The target is an ArpU family phage packaging/lysis transcriptional regulator from Bacillaceae.

Target sequence, possibly a single domain: MLSYLNKQLSKKERKSVIRYMTQYRNLDAIIRSKQMDLLPSHTVDYEEKPSQSVRNFHSEAETFAINVDEIEQYRRVKSRLDIVYDSIKPLQRTIWNESFIDGRYDVDIQVDNDISKRTYYREKNELICIVAECLGFGTN

Starting antibody Fv, numbered sequentially along each chain: VH: QVQLKQSGPGLVQPSQSLSITCTVSGFSLDENFVHWVRQSPGKGLEWLGLIVGEYIKRYSPAFISRLSISEDNSKSQVFFKMNSLQADDTAIYFCARKVAGFERRGMDYWGQGTSVTVSS VL: DIVMTQSQKFMSTTVGDRVSITCKASQNINNYLAWYQQKPGQSPKLLIYSASNRHTGVPDRFTGSGSGTDFTLTISNMQSEDLADYFCQQSYDSEAITFGGGTKLEIK

Folding the sequences together gives this model.
């Protein structure tokens, strides 16, 4: 993967990539929750609190546009992650499931799968780079 | 409404190339895998390769030297080409859709198959 | 390549019976296994994915079980329309997908 060797991720970009990978199996639920935020809520509770945050008001149109843009971003991420997950090597899929999603320690994954430290971290870094490129991170 | 329809020649002479077009409807080629699988009495089902969009292609190691898969998303068509056919390439050739995702779903919609006979 | 073995090529059964078809992988494939049904002159139809999940529209009498290397497709209350070939398929290695050799169900 020589194309990935010439790209650098900022710390912020790398954290974002890892967050999406960690949330991968929950993305549909996150999207549904954000879609529900676009609908009239609380039809059961007709009493409103007398106070609200004054400093954080947005117009209804601005709030709607922000939420729609965020939903579309999550949908795009979900679609691209679905393809990457199905296309990567078996070890890379194991690393995604066990390290990023399940939170297992790297050494435990190495021992359980009989993998050298060098091979494990090479594959883990390659995986992050593949996902980053698929999501559009790391361009210059 | 998901459909895969296949076209291509049924009789092929030895050493010639096989070309099959899989025309799809009801799903996007950019978001779904199209797999190629063949079936013969002697070898059963054999996976040949896959494509999703123009950017991910995979070929079975047994066929990689003579197999090419491509697509035209604007026409919803996937193109399968295999070179240097021999008698043991006689089989029914299928295209099949697979939904991408962590559920690792199977090939849920298949084309009708293209029966290919390599004479001699 | 990961070899998928269906040790019984033919199985004889009777309507109403419970039938179990086995599939063994040459290495651990976790639960990345699918089952297909194929009738003469037709394309394969997906029954089970991820070892135990029924595909949409598949009757409840079809049940998949197993993980690792040993997998089973069970048909409870066998029906005449279930007479077909059945294939397992691993997708653990997405660069070398392989199928079992198939099991044909026949009426006694």
């Amino acid at each position: 993967m020589l194309s990935y060797l010439n790209k650098q991720l900022s710390k912020k970009e790398r954290k974002s990539v890892i967050r999406y990978m960690t949330q991968y199996r929950n993305l549909d639920a996150i999207i549904r929750s954000k879609q529900m935020d676009l609908l009239p809520s609380h039809t059961v509770d007709y009493e409103e609190k007398p106070s609200q945050s004054v400093r954080n008001f947005h117009s209804e149109a601005e709030t709607f546009a922000i939420n729609v843009d965020e939903i579309e971003q999550y949908r795009r991420v979900k679609s691209r992650l679905d393809i990457v997950y199905d296309s990567i090597k078996p070890l890379q899929r194991t690393i995604w499931n066990e390290s990023f999603i399940d939170g297992r320690y790297d050494v435990d994954i190495q021992v359980d799968n009989d993998i050298s430290k060098r091979t494990y971290y090479r594959e883990k870094n390659e995986l992050i780079c593949i996902v980053a490129e698929c999501l559009g991170f790391g361009t210059n | 409404q998901v459909q895969l329809k296949q076209s291509g020649p049924g009789l092929v002479q030895p050493s010639q190339s096989l070309s099959i077009t899989c025309t799809v409807s009801g799903f996007s080629l950019d978001e779904n895998f199209v797999h190629w699988v063949r079936q013969s009495p002697g070898k059963g089902l054999e996976w040949l390769g896959l494509i999703v969009g123009e950017y991910i292609k995979r070929y079975s190691p047994a066929f990689i030297s003579r197999l090419s898969i491509s697509e035209d998303n604007s026409k919803s068509q996937v193109f399968f080409k295999m070179n240097s056919l021999q008698a043991d390439d006689t089989a029914i050739y299928f295209c099949a859709r697979k939904v991408a995702g962590f559920e690792r779903r199977g090939m849920d919609y298949w084309g009708q198959g293209t029966s290919v006979t390599v004479s001699s | 390549d990961i070899v998928m073995t269906q040790s019984q090529k033919f199985m004889s059964t009777t309507v109403g019976d419970r039938v179990s078809i086995t599939c063994k992988a040459s290495q651990n494939i976790n639960n990345y296994l699918a089952w297909y049904q194929q009738k003469p002159g037709q394309s394969p139809k997906l029954l089970i994915y991820s070892a135990s999940n029924r595909h949409t529209g598949v009757p409840d009498r079809f049940t998949g079980s197993g993980s690792g290397t040993d997998f089973t497709l069970t048909i409870s209350n066998m029906q005449s329309e279930d007479l077909a070939d059945y294939f397992c398929q691993q997708s653990y290695d997405s660069e070398a997908i392989t199928f079992g050799g198939g099991t044909k169900l026949e009426i006694k």

All structures and outcomes here come from computational prediction, and none is a laboratory measurement.

## Round 1

Heavy K98R/G101N underperforms the starting design by a wide margin in silico. Both CDR-H3 positions originally engage target D86, heavy K98 through a salt bridge and heavy G101 through a backbone hydrogen bond. The variant cannot be placed reliably on the target, so its contacts are unknown. Arginine keeps the charge but is bulkier, and asparagine adds a side chain where there was none, so either may crowd the loop around D86. The starting design remains the parent.

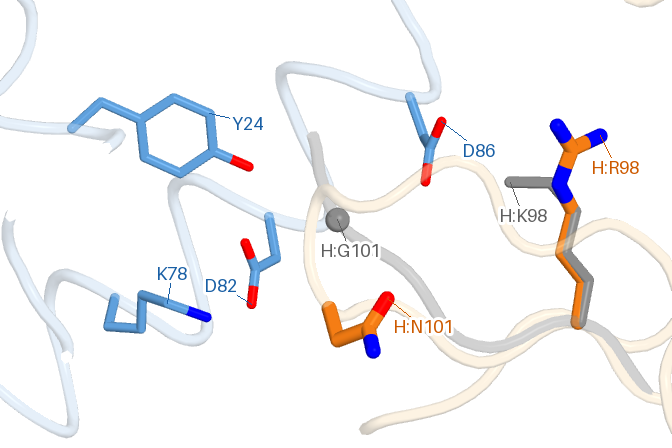
Heavy K98R/G101N, laid onto the parent's pose near target Y24, K78, D82 and D86, with old side chains gray, new ones orange and target residues blue. Only one of the repeated predictions is pictured each time, with dashes for its possible hydrogen bonds; some don't hold up in repeat predictions, and the text doesn't count them.

## Round 2

With heavy A100P and light Y92L, computed binding goes up. Proline rests against target D82 and I83, as alanine did. In CDR-L3, leucine keeps the tyrosine's contact with target P90 and its backbone hydrogen bond to R93. Light D93 now also meets P90, while light S94 loses its hydrogen bond to the target I88 backbone.

These small shifts do not clearly explain the gain. Proline may stiffen CDR-H3 in a suitable shape, but its effect is not isolated. Both mutations are carried forward.

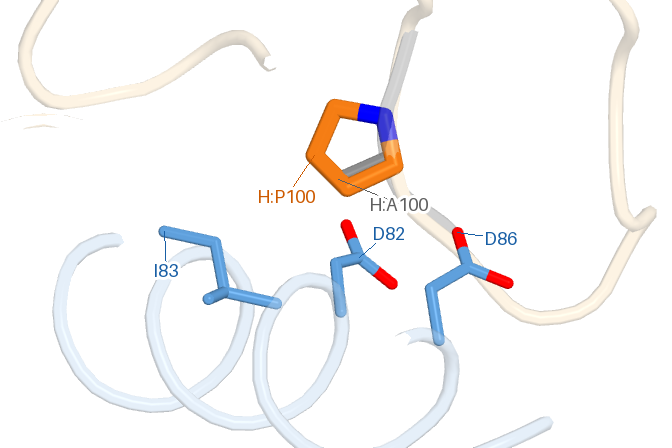
Heavy A100P beside target D82, I83 and D86.

## Round 3

Heavy F33L/F102N with light Y32R underperforms the parent in silico. Heavy F33 in CDR-H1 lies against target I83 and D86, which leucine only grazes. Heavy F102 in CDR-H3 covers target Y24, R25 and Y85 and forms a backbone hydrogen bond to Y24, whereas asparagine keeps just a trace of contact with Y24. In CDR-L1, arginine gives up the tyrosine's contact with target R93, whose positive charge may repel it.

The pose shifts, bringing heavy Y55 against target E133 and C134 and breaking the heavy K98 salt bridge. Lost aromatic surface is a plausible cause, and the parent is kept.

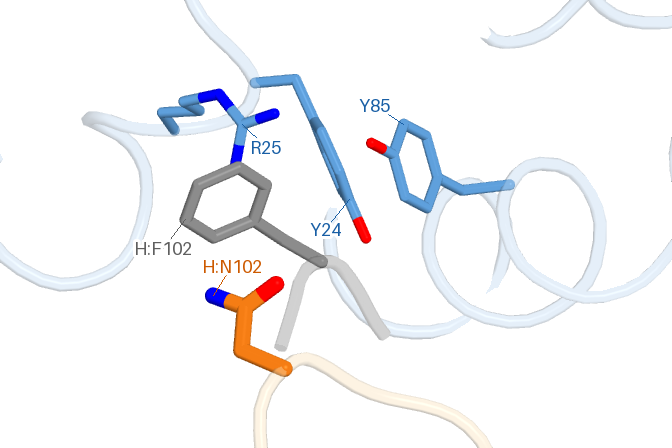
Heavy F102N with target Y24, R25 and Y85.

## Round 4

Heavy D30N/Y55L outperforms the parent in silico. Position 30 in CDR-H1 only brushes target I83 with either residue. In CDR-H2, leucine preserves the tyrosine's nonpolar contact with I83 but cannot make its hydrogen bond to target R80. Light Y32 also slips off target R93.

The contacts do not account for the improvement. Leucine may fit I83 better, or removing a negative charge may help near an acidic stretch of the target. This variant becomes the parent.

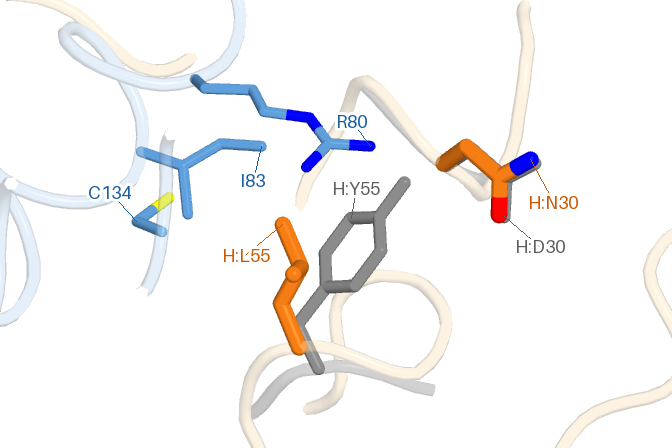
Heavy D30N/Y55L near target R80, I83 and C134.

## Round 5

Computed binding goes down with heavy F33Y/G101K and light L92Y. Heavy Y33 keeps the phenylalanine's contacts and adds a hydrogen bond to the target I83 backbone. Light Y92 makes the same contacts as leucine, and light S94 regains its bond to target I88.

The visible loss is at heavy 101, where lysine forfeits the backbone hydrogen bond to target D86 and only skims Y24, D82 and D86. Together with round 1, this suggests that the loop needs glycine's small size or backbone freedom here. None of the mutations is retained.

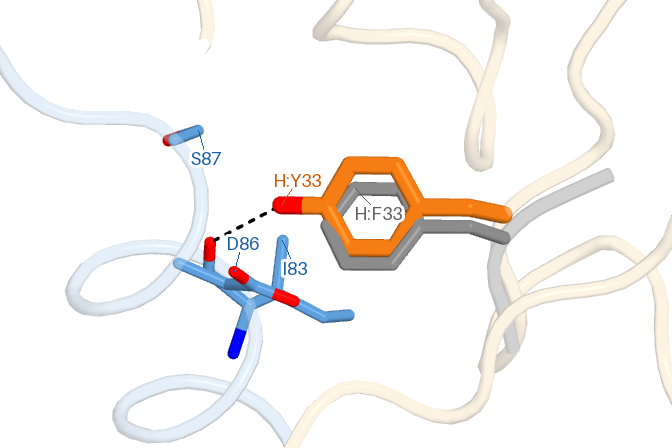
Heavy F33Y beside target I83, D86 and S87.

## Round 6

Heavy R58L/V99R leaves computed binding about level. Heavy R58 in CDR-H2 has only a marginal contact with target S87, and leucine has no lasting contact at all. At position 99 in CDR-H3, arginine stays at the fringe of target D86 as valine did, forming no salt bridge. Light S94 gains a hydrogen bond to the D86 backbone. Neither original side chain appears to contribute much, and the parent stands.

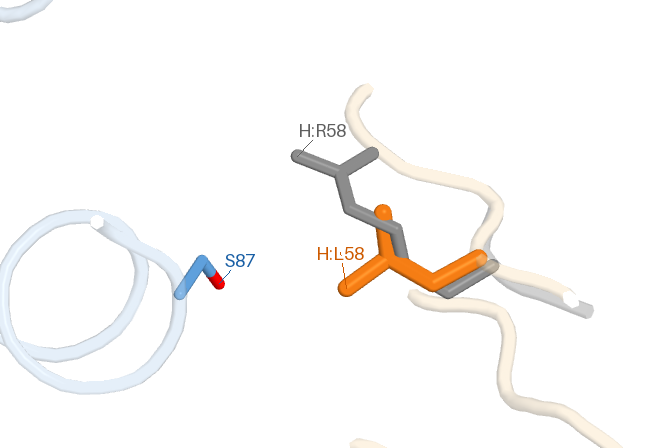
Heavy R58L near target S87.

## Round 7

The combination of heavy F102G/R105K and light L92Y underperforms in silico. Glycine removes the ring that covers target Y24, R25 and Y85, and the backbone hydrogen bond to Y24 goes too. Heavy 105 stays off the target with either basic residue, and light 92 keeps its contacts with target P90 and R93.

Heavy I56 and light S94 settle against target S87, and light Y32 returns to R93, but these gains apparently cannot make up for the uncovered tyrosines. The parent is unchanged.

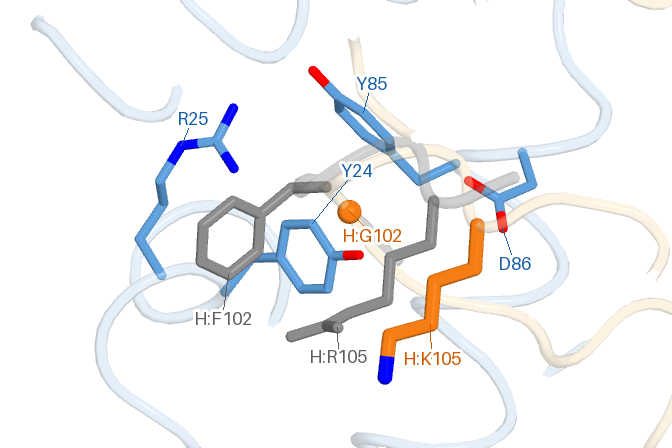
Heavy F102G/R105K with target Y24, R25, Y85 and D86.

## Round 8

Heavy P100V with light L92F sends computed binding sharply down. In the parent, heavy P100 sits against target D82 and I83, and light L92 engages P90 and R93. No dependable arrangement is predicted for the variant. Since light 92 accommodates both leucine and tyrosine, the branched valine is the likelier problem, perhaps fitting this turn less well than alanine or proline. Both mutations are dropped.

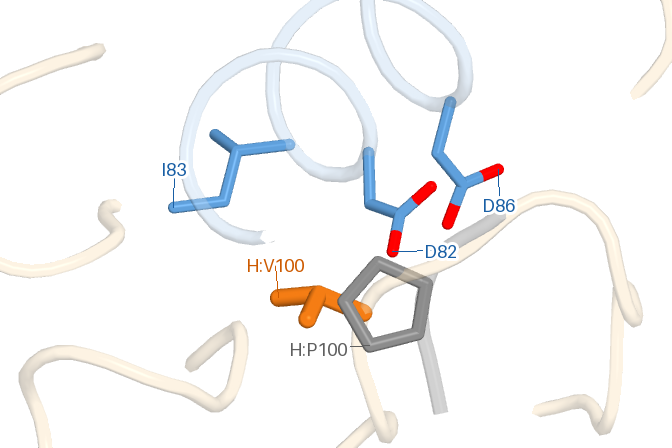
Heavy P100V beside target D82, I83 and D86.

## Round 9

In silico, heavy L55I/K57R/F102G greatly underperforms the parent. Isoleucine keeps the leucine's contact with target I83 and also reaches R80, while position 57 remains away from the interface. Glycine at 102 again loses the backbone hydrogen bond and has only faint contact with target Y24, D82 and Y85.

That repeated loss probably contributes, although the contacts do not show why the drop is steeper than in round 7. The parent carries on.

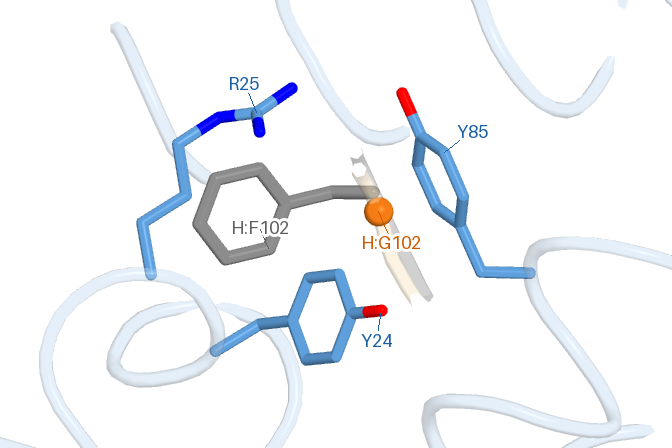
Heavy F102G with target Y24, R25 and Y85.

## Round 10

Computed binding goes down for heavy V52L/F102W. Leucine in CDR-H2 meets target I83 as valine did, and tryptophan reproduces the phenylalanine's contacts with Y24, R25 and Y85, including the backbone hydrogen bond. However, heavy F33 loses its contact with I83. The longer leucine may displace that ring, though a poorer fit of tryptophan is also possible. Neither mutation is kept.

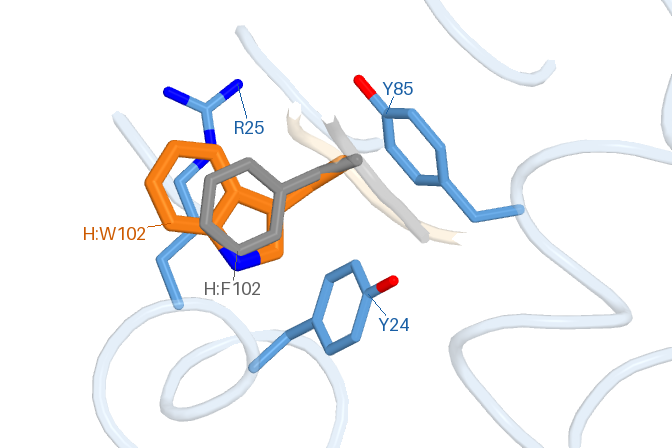
Heavy F102W against target Y24, R25 and Y85.

## Round 11

Heavy F102P/R104F performs on a par with the parent in silico. Proline still lies against target Y24 and Y85, but loses R25 and the hydrogen bond to Y24. Heavy R104, also in CDR-H3, contacts Y85 and binds D86 through a salt bridge and a hydrogen bond, at the cost of sitting near the like-charged target R93. Phenylalanine replaces these interactions with packing against Y85, D86 and R93.

Added nonpolar contact and relief of repulsion may offset the lost polar bonds. The parent stays in place.

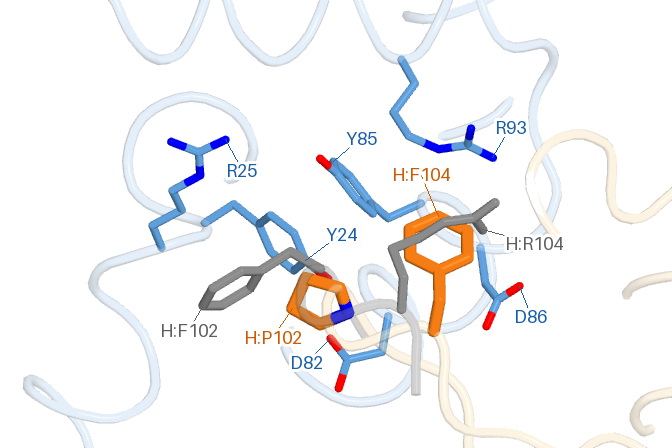
Heavy F102P/R104F among target Y24, R25, D82, Y85, D86 and R93.

## Round 12

With heavy V52Y/L55I, computed binding goes down steeply. Both parent residues touch target I83. Tyrosine at 52 still does, but isoleucine at 55 no longer holds any contact. Because the same isoleucine reaches the target in round 9, the bulky tyrosine may be pushing it away. Crowding at 52 would also fit round 10, although L55I appears in two large declines and may carry its own cost. The variant is set aside.

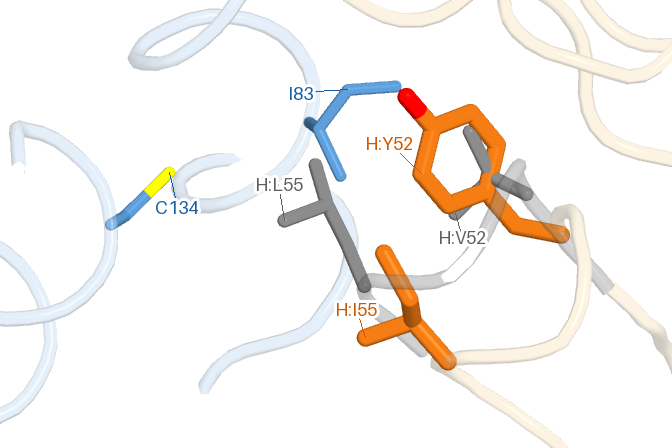
Heavy V52Y/L55I near target I83 and C134.

## Round 13

Heavy R58Q with light N31G/L92Y outperforms the parent in silico. Glutamine turns a marginal contact with target S87 into a hydrogen bond to its backbone, something the leucine of round 6 cannot offer. Light 31 in CDR-L1 stays off the target, light Y92 keeps the contacts with P90 and R93, and light Y32 returns to R93.

Heavy R104 loses both its salt bridge to target D86 and its unfavorable proximity to R93, while heavy E103 moves near the like-charged target D28 and D82. The new hydrogen bond is a plausible contributor, but no mutation is isolated. All three enter the parent.

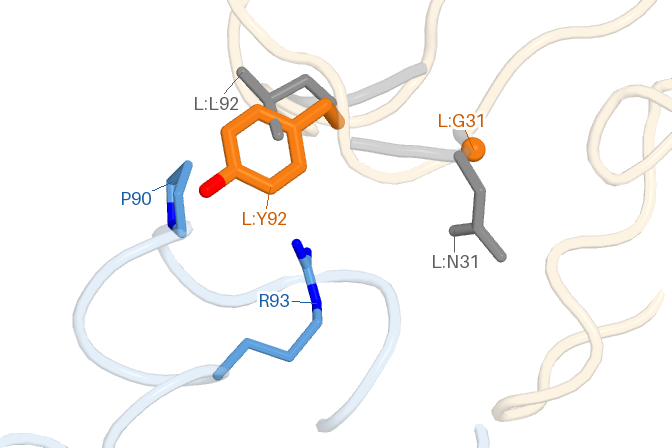
Light N31G/L92Y with target P90 and R93.

## Round 14

Heavy F33Y with light Y32M/Y92W underperforms in silico. Heavy Y33 keeps the ring contacts and hydrogen-bonds to the backbone of target I83 and S87. Light W92 preserves the contacts with target P90 and R93, but methionine at light 32 fails to hold R93. Heavy R104 returns to its salt bridge and its position near R93, and heavy E103 leaves the target aspartates.

Losing the tyrosine ring against R93 may matter, although the mixed contact changes give no clear cause. As in round 5, the extra hydrogen bonding from heavy Y33 brings no net gain. The parent is retained.

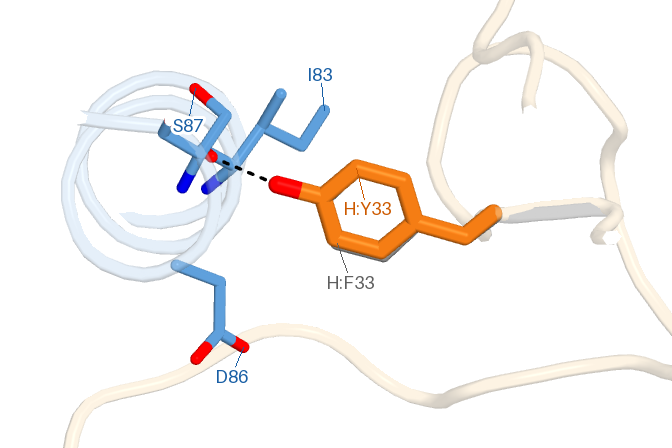
Heavy F33Y next to target I83, D86 and S87.

## Round 15

Computed binding goes far down with heavy F33L/K98G. The parent's heavy F33 rests on target I83 and D86, while heavy K98 by now only brushes D86. The variant has no trustworthy predicted pose. Leucine already made weak contact in round 3, and glycine may additionally loosen the base of CDR-H3 and remove useful charge near D86. Neither mutation is adopted.

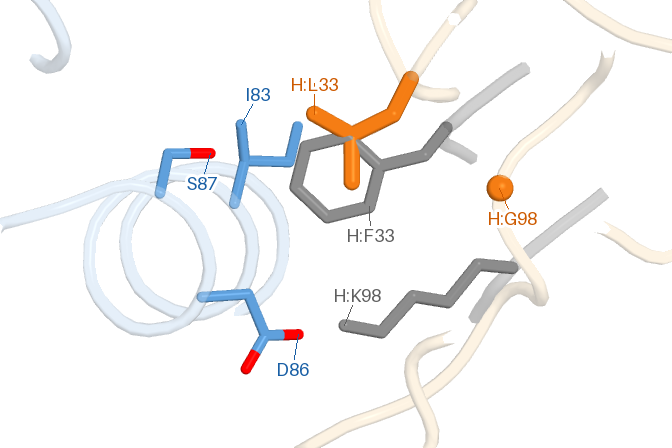
Heavy F33L/K98G near target I83, D86 and S87.

## Final design

The best design is the round 13 variant, which differs from the start by heavy D30N/Y55L/R58Q/A100P and light N31G, with light 92 back at tyrosine. It far outperforms the starting design in silico, and its interface is predicted with confidence.

Final sequence: VH: QVQLKQSGPGLVQPSQSLSITCTVSGFSLNENFVHWVRQSPGKGLEWLGLIVGELIKQYSPAFISRLSISEDNSKSQVFFKMNSLQADDTAIYFCARKVPGFERRGMDYWGQGTSVTVSS VL: DIVMTQSQKFMSTTVGDRVSITCKASQNINGYLAWYQQKPGQSPKLLIYSASNRHTGVPDRFTGSGSGTDFTLTISNMQSEDLADYFCQQSYDSEAITFGGGTKLEIK

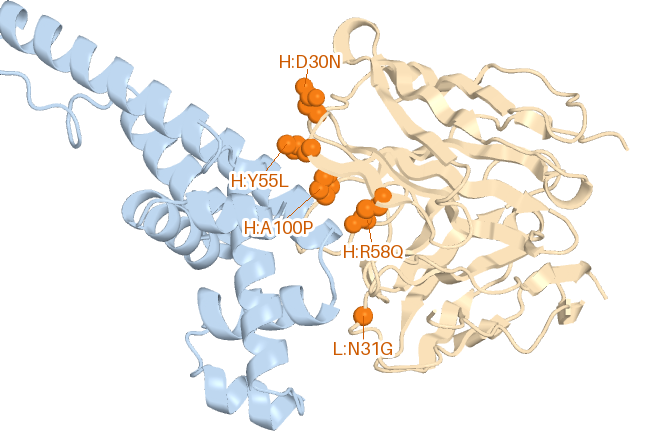
The final complex, with the target pale blue, the binder pale orange and side chains that differ from the start as orange spheres.

## What the predictions favor

The predictions favor close nonpolar packing around the target helix that carries D82, I83, D86 and S87. Heavy F33, V52, I56 and P100 surround I83, with heavy L55 alongside at R80. The preferred pattern is phenylalanine at heavy 33, a compact side chain at 52, proline at 100 and glycine at 101, whose backbone bonds to D86. Glutamine at heavy 58 adds a hydrogen bond to the S87 backbone.

Target Y24 and Y85 appear to want a nonpolar ring at heavy 102, where phenylalanine also reaches R25 and proline is tolerated alongside heavy R104F. At target P90 and R93, light 92 accepts tyrosine or leucine, and tyrosine is preferred at light 32. Light S94 supplies hydrogen bonds to the backbone of target S87 and I88.

Because every variant combines mutations, the cautions are inferences. The predictions argue against enlarging heavy 52 or 101, placing glycine or asparagine at heavy 102, and replacing heavy F33, K98 or light Y32. Isoleucine at heavy 55 and valine at heavy 100 occur only in strongly disfavored variants. Extra hydrogen bonds or salt bridges do not by themselves ensure better computed binding.